Editing an antibody Fv against alpha-galactosidase

Target, from a legume alpha-galactosidase: MVWAGPLSGSRLAVVLWNRCSVASTITTDWNVLGLKPNTSVSVRDLWLHEDVEGDAVSSFGAEVDPHDCKMFIFTPVATSRAEM

Starting heavy and light variable domains: VH: QVQLVQSGAEVKKPGASVKVSCKASGYSSRDRIIGWFRQAPGQGLEWIGDIFPLRGTTNYNEIFKGKATMTADTSTNTAYMELSSLRSEDTAVYYCSRQFMPRTFAYWGQGTLVTVSS VL: DIQMTQRPDSLSASVGDRVTMSCKSSQSIYDSEIEMNLLTWYQQKPGQPPKLLIYWAYMRASGVPDRFSGSGSGTDFTFTISSLQPEDIATYYCQNYYNYRATFGQGTKVEIK

The two are predicted to dock like this:
Amino acid sequence: MVWAGPLSGSRLAVVLWNRCSVASTITTDWNVLGLKPNTSVSVRDLWLHEDVEGDAVSSFGAEVDPHDCKMFIFTPVATSRAEM
Amino acid sequence: QVQLVQSGAEVKKPGASVKVSCKASGYSSRDRIIGWFRQAPGQGLEWIGDIFPLRGTTNYNEIFKGKATMTADTSTNTAYMELSSLRSEDTAVYYCSRQFMPRTFAYWGQGTLVTVSS
Amino acid sequence: DIQMTQRPDSLSASVGDRVTMSCKSSQSIYDSEIEMNLLTWYQQKPGQPPKLLIYWAYMRASGVPDRFSGSGSGTDFTFTISSLQPEDIATYYCQNYYNYRATFGQGTKVEIK
């Protein structure tokens, strides 16, 4: 289960919830989040207080313990190329 | 479901030390902050500090610096809080708590009564 | 440290009444990273650990009845029980966690007339 809320600066707060009884990778994609398909974001892990290595495009996922969640901040990354 | 189980009640004399344990059962909690709190009889809640088990980093309330020492053993999912130089004013129920949402202590241990009397 | 002041210290109300209490912080507890006020409301019954009711000022924790609500921003926060039930007899605490330091209000004790 995925929840997202808008933040200032075109950022998103994203919560990945594992409602199952086993650990699993919970994934989301930009279509579900309402982001344009080619949007690149940097991802901040609010539990580790650090940025996830590499930008995310089109989808993001993380392993989440049973009946637990993880929360991230997605920040759009400006590109040096003009794209639509 | 995450469950926090604390060590049993302790009776101590002034000047002694006590070490309270807090074991998370079920799944790993090493990447979640564990906070320590106390509540004297008939009083409100007081934050002692917290620990991030994955990195071993600690954050203490100033009034407990030098008095409380928090540690964690990630291999056993157990956090510890030791109080030194106990005084009668340290008589309280001590709680551990684990965050669920960022900056939110959601899961609480059952409490450990520490009684300090001569 | 941020001081949290709750009002009233105690109150007595009838089953079905709307109950309101306040919590004021000595400075803003707004976290700009998540854009939320870091205010938590706990319920505590005698002999039990605190139970999380409301986090980030207004978010109801899972399994908490919708008669419990929180509101406010900056330094002024309100907790409301829309229709008091017998099982709501407890002491209610507000707590901030601004800048990773926690302080609690002194509590508001709720009793049934």
């Amino acid at each position: 289960m995925v929840w997202a809320g808008p933040l200032s600066g075109s950022r998103l707060a994203v919560v990945l919830w594992n409602r199952c009884s086993v650990a699993s990778t919970i994934t989301t994609d930009w279509n579900v989040l309402g982001l344009k398909p080619n949007t690149s974001v940097s991802v901040r892990d609010l539990w580790l207080h650090e940025d996830v290595e590499g930008d995310a495009v089109s989808s993001f996922g993380a392993e989440v313990d049973p009946h637990d969640c993880k929360m991230f901040i997605f920040t759009p990354v400006a590109t040096s190329r003009a794209e639509m | 479901q995450v469950q926090l189980v604390q060590s049993g009640a302790e009776v101590k004399k002034p000047g002694a030390s006590v070490k309270v344990s807090c074991k998370a059962s079920g799944y790993s909690s090493r990447d979640r902050i564990i906070g320590w709190f106390r509540q004297a009889p008939g009083q409100g809640l007081e934050w002692i500090g917290d620990i991030f088990p994955l990195r071993g980093t600690t954050n203490y309330n100033e009034i407990f610096k030098g008095k409380a020492t928090m540690t964690a053993d990630t291999s056993t999912n157990t956090a510890y809080m030791e109080l030194s130089s106990l005084r009668s004013e340290d008589t309280a129920v001590y709680y551990c708590s684990r965050q669920f949402m960022p900056r939110t202590f959601a899961y609480w241990g059952q409490g450990t009564l520490v009684t300090v009397s001569s | 440290d941020i001081q949290m002041t709750q009002r009233p210290d105690s109150l007595s109300a009838s089953v079905g009444d709307r109950v309101t209490m306040s919590c004021k912080s000595s400075q803003s507890i707004y976290d700009s990273e998540i854009e939320m006020n870091l205010l938590t409301w706990y319920q505590q019954k005698p002999g039990q650990p605190p139970k999380l009711l409301i986090y980030w000022a207004y978010m109801r924790a899972s399994g908490v009845p919708d008669r419990f609500s929180g509101s406010g921003s900056g330094t002024d926060f309100t907790f409301t029980i829309s229709s008091l039930q017998p099982e709501d007899i407890a002491t209610y605490y507000c707590q901030n966690y601004y800048n990773y330091r926690a302080t609690f209000g002194q509590g508001t004790k709720v009793e049934i007339k």

The site centered on the target's Leu46, Trp47 and Leu48, with acidic Glu50, Asp65 and Asp68 near the heavy chain and basic Arg11 and Arg44 near the light chain. Numbering is sequential along each chain, and residues not marked heavy or light belong to the target. All structures were modeled, so read every binding effect as a prediction.

1. The first design changed heavy glutamine 99 to isoleucine, phenylalanine 100 to asparagine and proline 102 to valine, plus light glutamate 33 to phenylalanine. The heavy residues had touched Trp47, Asp68 and Met71, among others, while the glutamate paired with Arg44. Predicted binding dropped sharply. No reliable pose emerged, though losing both packing and a salt bridge was a plausible cause.

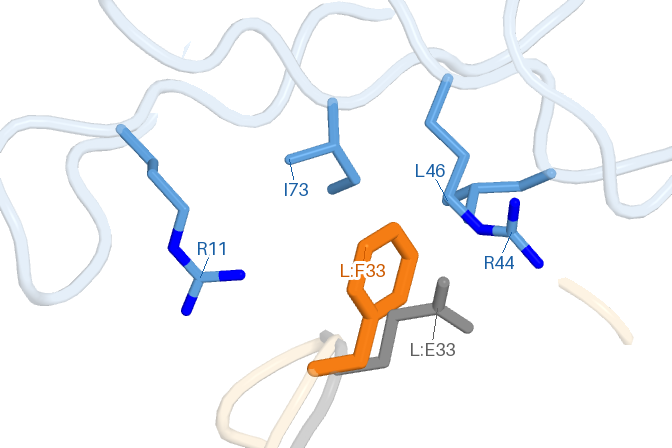
Light glutamate 33 to phenylalanine, overlaid on the earlier pose near Arg11, Arg44 and Leu46, with old side chain gray, new orange and target blue. These views use one predicted model apiece and draw its polar contacts as dashes; the discussion ignores those that don't recur across predictions.

2. Light glutamate 33 to aspartate shortened the side chain that paired with Arg44 and lay against Leu46. Modeling suggested that the binder lost affinity. The pose was uncertain, so poorer reach in this setting was only a guess.

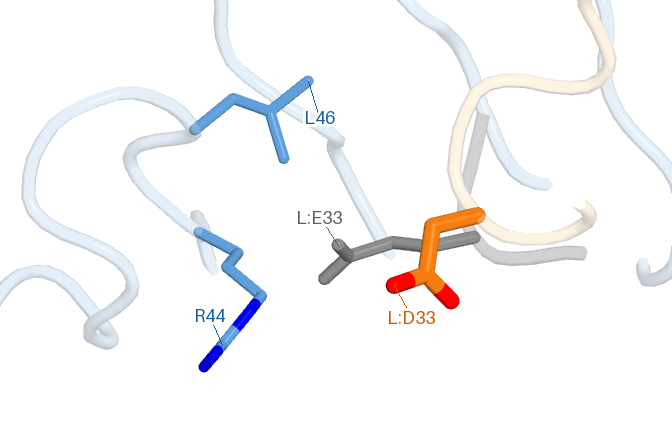
Light glutamate 33 to aspartate, beside Arg44 and Leu46.

3. Heavy isoleucine 33 to tryptophan and threonine 57 to lysine replaced one residue that grazed His49 and another with no steady contact. Predicted affinity increased, making this the best design so far. The tryptophan packed on His49 and hydrogen-bonded to Trp47's backbone, while the lysine reached Glu50 and Leu48's backbone. Both longer side chains probably used vacant space, though their shares could not be separated.

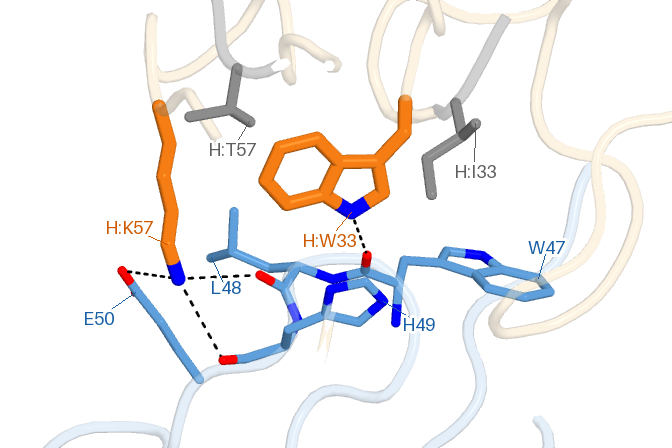
Heavy isoleucine 33 to tryptophan and threonine 57 to lysine, along Trp47, Leu48, His49 and Glu50.

4. Heavy arginine 30 to threonine, arginine 55 to lysine and lysine 57 to threonine came with light tyrosine 100 to glycine. The basic residues had paired with Asp65 or Glu50, and the tyrosine touched Arg44 and His49. With these edits, computed affinity fell. Heavy Lys55 kept its salt bridge, but the other three positions largely let go, which likely explained the decline.

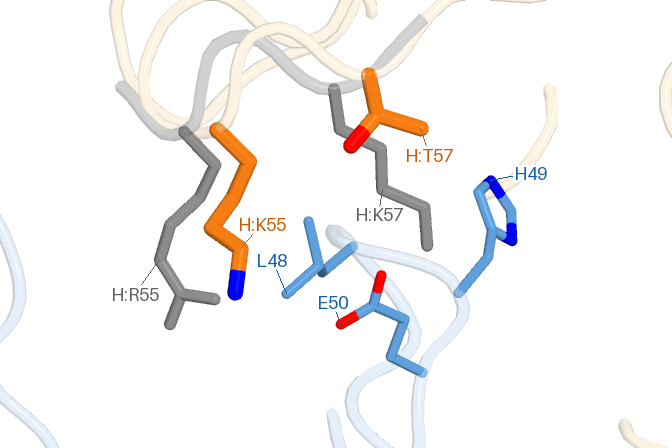
Heavy arginine 55 to lysine and lysine 57 to threonine, near Leu48, His49 and Glu50.

5. Heavy aspartate 31 to tyrosine replaced an acid that paired with Lys70 but sat close to Asp65. The variant was predicted to bind more avidly and became the best design so far. The ring packed on Asp65 and Lys70, and the tyrosine hydrogen-bonded to Glu63. Relieving charge repulsion while adding surface apparently outweighed the lost salt bridge.

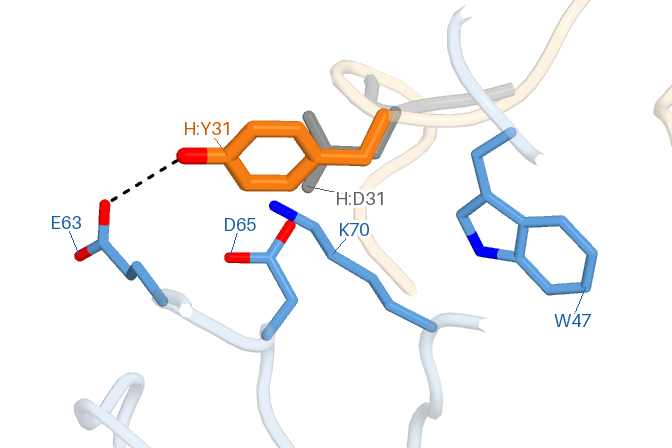
Heavy aspartate 31 to tyrosine, among Trp47, Glu63, Asp65 and Lys70.

6. Four heavy edits followed: serine 28 to threonine, arginine 30 to threonine, tyrosine 31 to aspartate and arginine 55 to lysine. The first three residues had touched Asp65, and the last Glu50 and Leu48. The modeled complex was destabilized. Both threonines lost contact, the lysine missed Glu50, and the aspartate faced Asp65 and Asp68, presumably restoring repulsion.

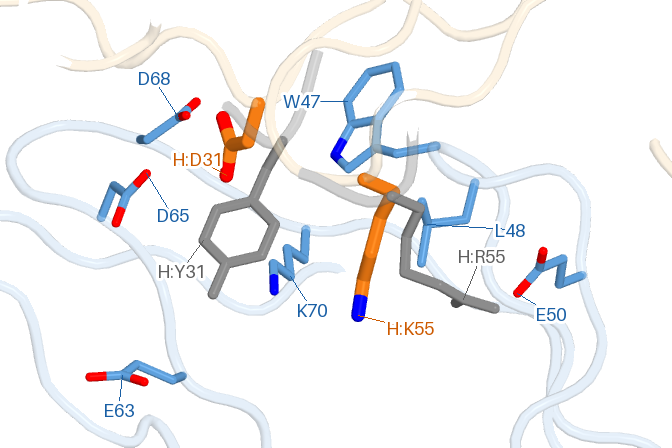
Heavy tyrosine 31 to aspartate and arginine 55 to lysine, with Glu50, Asp65, Asp68 and Lys70.

7. Heavy arginine 30 to tyrosine and lysine 57 to asparagine removed charges paired with Glu63, Asp65 and Glu50. Predicted binding stayed put, and the edits were not kept. The tyrosine hydrogen-bonded to Asp65 and the asparagine to Glu50, suggesting that neutral donors could stand in for these salt bridges.

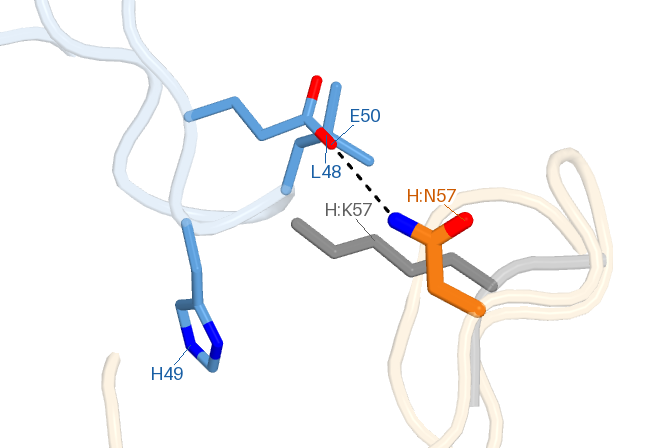
Heavy lysine 57 to asparagine, beside Leu48, His49 and Glu50.

8. Heavy arginine 30 to isoleucine, tyrosine 31 to aspartate and lysine 57 to threonine joined light tyrosine 100 to leucine. The originals had engaged Glu63, Asp65, Lys70, Glu50, Arg44 and His49. Modeling suggested a large loss of affinity. The leucine still packed on His49, but the isoleucine and threonine held nothing steadily. The aspartate regained Lys70, at the probable cost of repelling Asp65.

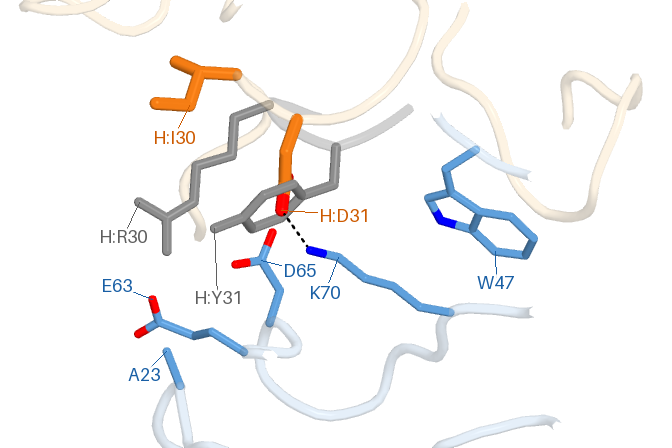
Heavy tyrosine 31 to aspartate and arginine 30 to isoleucine, near Glu63, Asp65 and Lys70.

9. Heavy arginine 32 to serine, proline 102 to asparagine and arginine 103 to leucine accompanied light isoleucine 34 to arginine. Heavy Arg32 had paired with Asp68, heavy Arg103 brushed His49, and the other two packed on Leu46. Predicted affinity decreased steeply. No dependable pose was found, but polar replacements probably suited the hydrophobic center poorly.

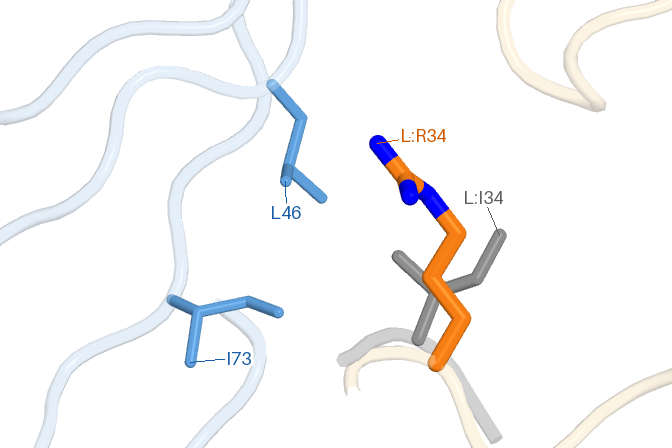
Light isoleucine 34 to arginine, near Leu46 and Ile73.

10. Heavy tyrosine 31 to asparagine, phenylalanine 52 to tryptophan and glutamine 99 to tyrosine were combined with light tyrosine 100 to phenylalanine. In order, the originals touched the Asp65 region, Trp47 and Leu48, Leu46 and Trp47 faintly, and Arg44 and His49. Computed affinity fell. Heavy Tyr99 added contacts with Trp47 and His49, but heavy Asn31 kept only a hydrogen bond to Asp65, and the bond to Arg44 vanished. Losing the ring at heavy 31 may have contributed.

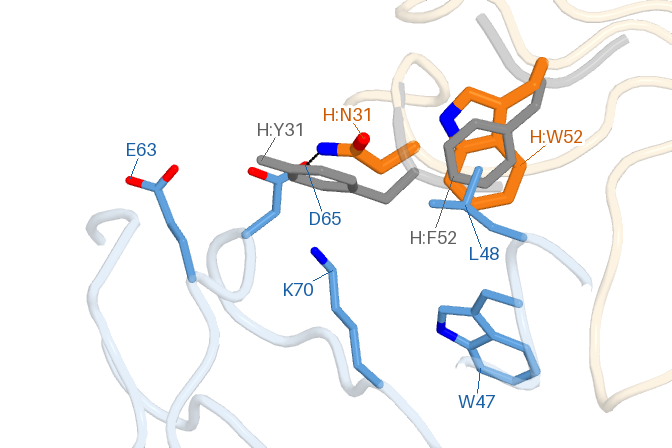
Heavy tyrosine 31 to asparagine and phenylalanine 52 to tryptophan, with Trp47, Leu48, Asp65 and Lys70.

11. Heavy arginine 32 to phenylalanine and light tyrosine 100 to glutamine altered partners of Trp47 and Asp68, and of Arg44 and His49, respectively. The variant was expected to bind less avidly. The phenylalanine packed on Trp47 and Asp68 but could not offset the acid's charge, a plausible cost. The glutamine only skimmed His49.

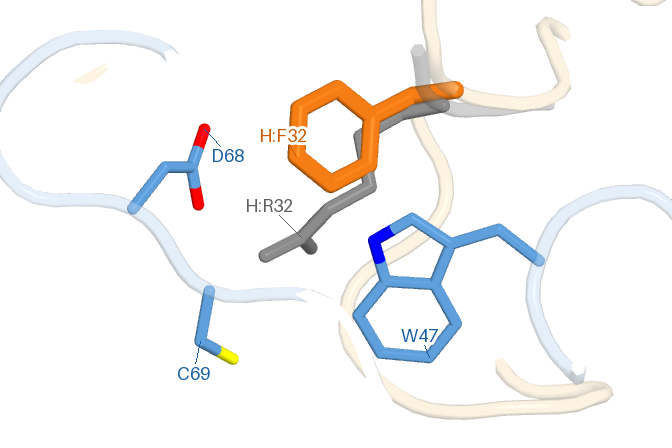
Heavy arginine 32 to phenylalanine, beside Trp47, Asp68 and Cys69.

12. Heavy arginine 30 to alanine, phenylalanine 52 to leucine and glutamine 99 to glutamate came with light tyrosine 100 to phenylalanine. The originals had touched Glu63, Asp65, Arg44 and the stretch from Leu46 to His49. The modeled complex was about as stable, and the edits were dropped. The alanine lost contact and the leucine kept only Leu48. Perhaps in compensation, the glutamate packed on Trp47 and heavy Tyr31 shifted onto Asp45, Trp47 and Leu48.

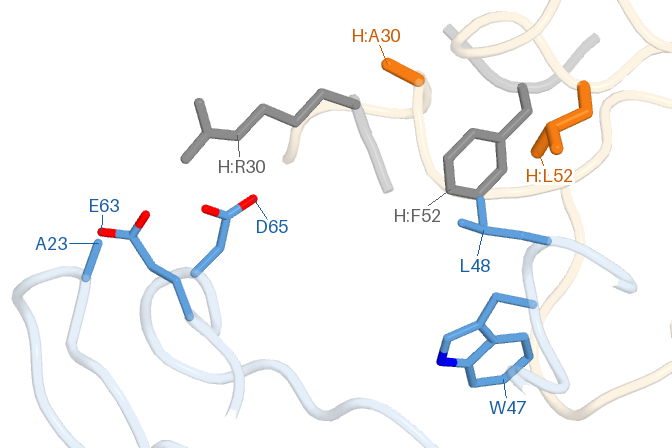
Heavy phenylalanine 52 to leucine and arginine 30 to alanine, near Trp47, Leu48, Glu63 and Asp65.

13. Heavy phenylalanine 100 to lysine and methionine 101 to leucine joined light glutamate 33 to aspartate and tyrosine 100 to glutamine. The heavy pair had grazed Trp47 and packed on Met71, respectively, while the light pair touched Arg11, Arg44 and His49. Predicted binding went up, giving a new best design so far. The aspartate held Arg44 and packed on Leu46, the glutamine lay on His49, and both new heavy residues merely brushed Trp47. Heavy Tyr31 again moved toward Asp45. The contacts did not clearly explain the gain, and since the aspartate alone had hurt in design 2, context evidently mattered.

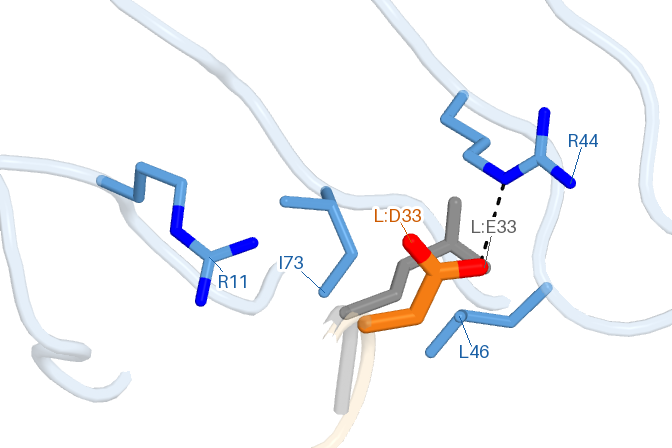
Light glutamate 33 to aspartate, with Arg11, Arg44, Leu46 and Ile73.

14. Heavy tyrosine 31 to aspartate and light serine 32 to aspartate replaced a ring touching Asp45, Trp47, Leu48 and Lys70, and a residue whose backbone bonded to Arg11. Modeling suggested that affinity was lost. The backbone bond survived, whereas heavy Asp31 gave up the packing and faced Asp65 and Asp68, making it the likelier cause.

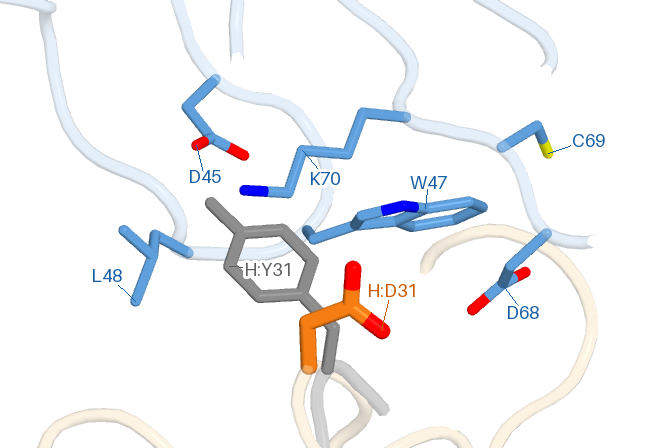
Heavy tyrosine 31 to aspartate, among Asp45, Trp47, Leu48, Asp68 and Lys70.

15. Heavy tyrosine 27 to histidine, serine 28 to alanine and arginine 30 to aspartate accompanied light aspartate 33 to threonine. The heavy residues had touched His67, Asp65 and Asp68, and the light one Arg44 and Leu46. Predicted affinity decreased. The histidine kept His67, but heavy Asp30 put like charge beside Asp65 and the threonine lost the Arg44 salt bridge. Either charge change could have hurt.

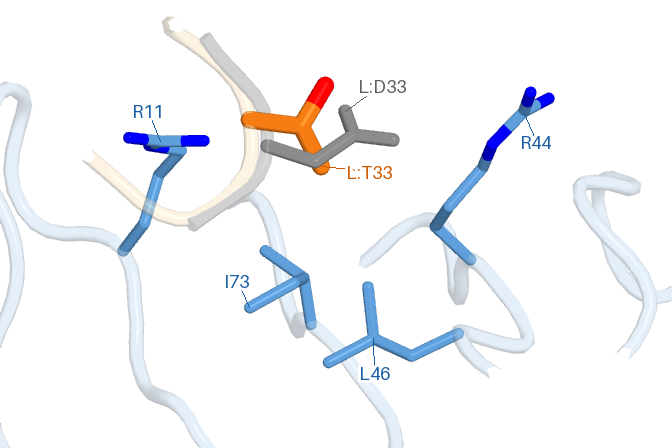
Light aspartate 33 to threonine, near Arg11, Arg44 and Leu46.

16. Heavy arginine 55 to lysine altered a residue that packed on Leu48 and paired with Glu50. Computed affinity held steady, and the arginine was retained. The lysine kept the packing without the salt bridge, which was perhaps dispensable with heavy Lys57 also serving Glu50.

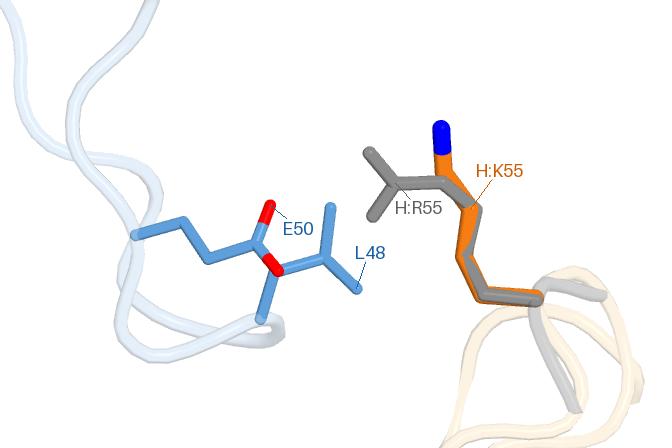
Heavy arginine 55 to lysine, beside Leu48 and Glu50.

17. Heavy tyrosine 27 to tryptophan and light isoleucine 34 to leucine changed residues resting on His67 and Leu46, respectively. The variant was predicted to bind less avidly. Both contacts persisted, leaving the decline unexplained, though side-chain shape may have mattered.

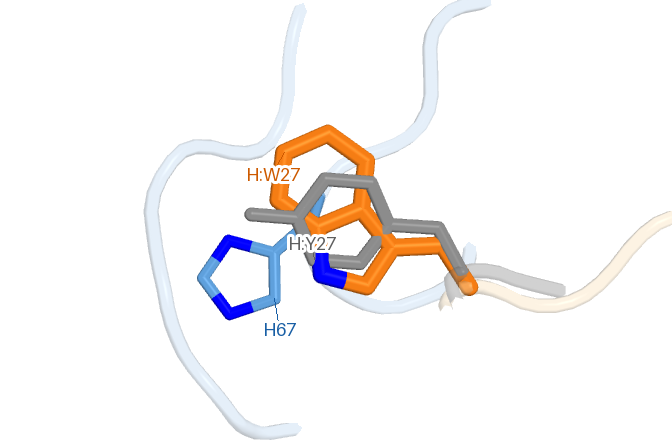
Heavy tyrosine 27 to tryptophan, against His67.

18. Heavy phenylalanine 52 to methionine and light aspartate 33 to glutamate changed partners of Trp47 and Leu48, and of Arg44 and Leu46. The modeled complex was destabilized. Both replacements kept those partners, but heavy Arg103 lost its hold on His49, hinting at an indirect cost.

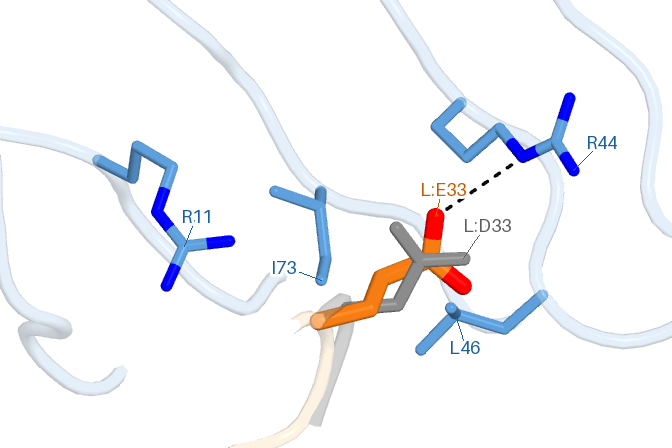
Light aspartate 33 to glutamate, with Arg11, Arg44 and Leu46.

Design 13 was the best overall, carrying the edits from designs 3, 5 and 13. It had a confidently modeled interface and was predicted to bind far better than the start.

Final sequence: VH: QVQLVQSGAEVKKPGASVKVSCKASGYSSRYRWIGWFRQAPGQGLEWIGDIFPLRGKTNYNEIFKGKATMTADTSTNTAYMELSSLRSEDTAVYYCSRQKLPRTFAYWGQGTLVTVSS VL: DIQMTQRPDSLSASVGDRVTMSCKSSQSIYDSDIEMNLLTWYQQKPGQPPKLLIYWAYMRASGVPDRFSGSGSGTDFTFTISSLQPEDIATYYCQNYYNQRATFGQGTKVEIK

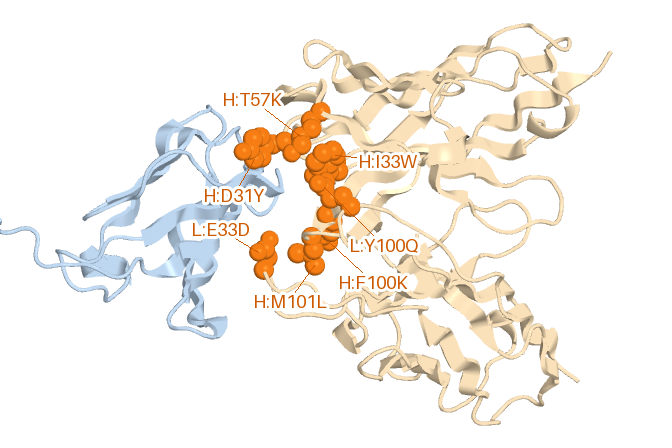
The final complex, target pale blue and binder pale orange, with side chains that differ from the start as orange spheres.

The predictions favored covering the target's Leu46 to His49 stretch with rings and hydrophobic side chains: heavy Tyr31, Trp33, Phe52 and Pro102, and light Ile34. Heavy Tyr31 had the clearest support, having helped as a single edit.

Around that center, they favored complementary charges: heavy Arg32 at Asp68, light Glu35 at Arg11, and an acid at light 33 for Arg44, its best length depending on context. Heavy 30, 55 and 57 faced acids but were more forgiving. Tyrosine at 30 with asparagine at 57 was tolerated, as was lysine at 55.

The models argued against acids at heavy 30 or 31, next to Asp65, and against stripping several central contacts at once. Even conservative swaps that preserved contacts could lower predicted affinity.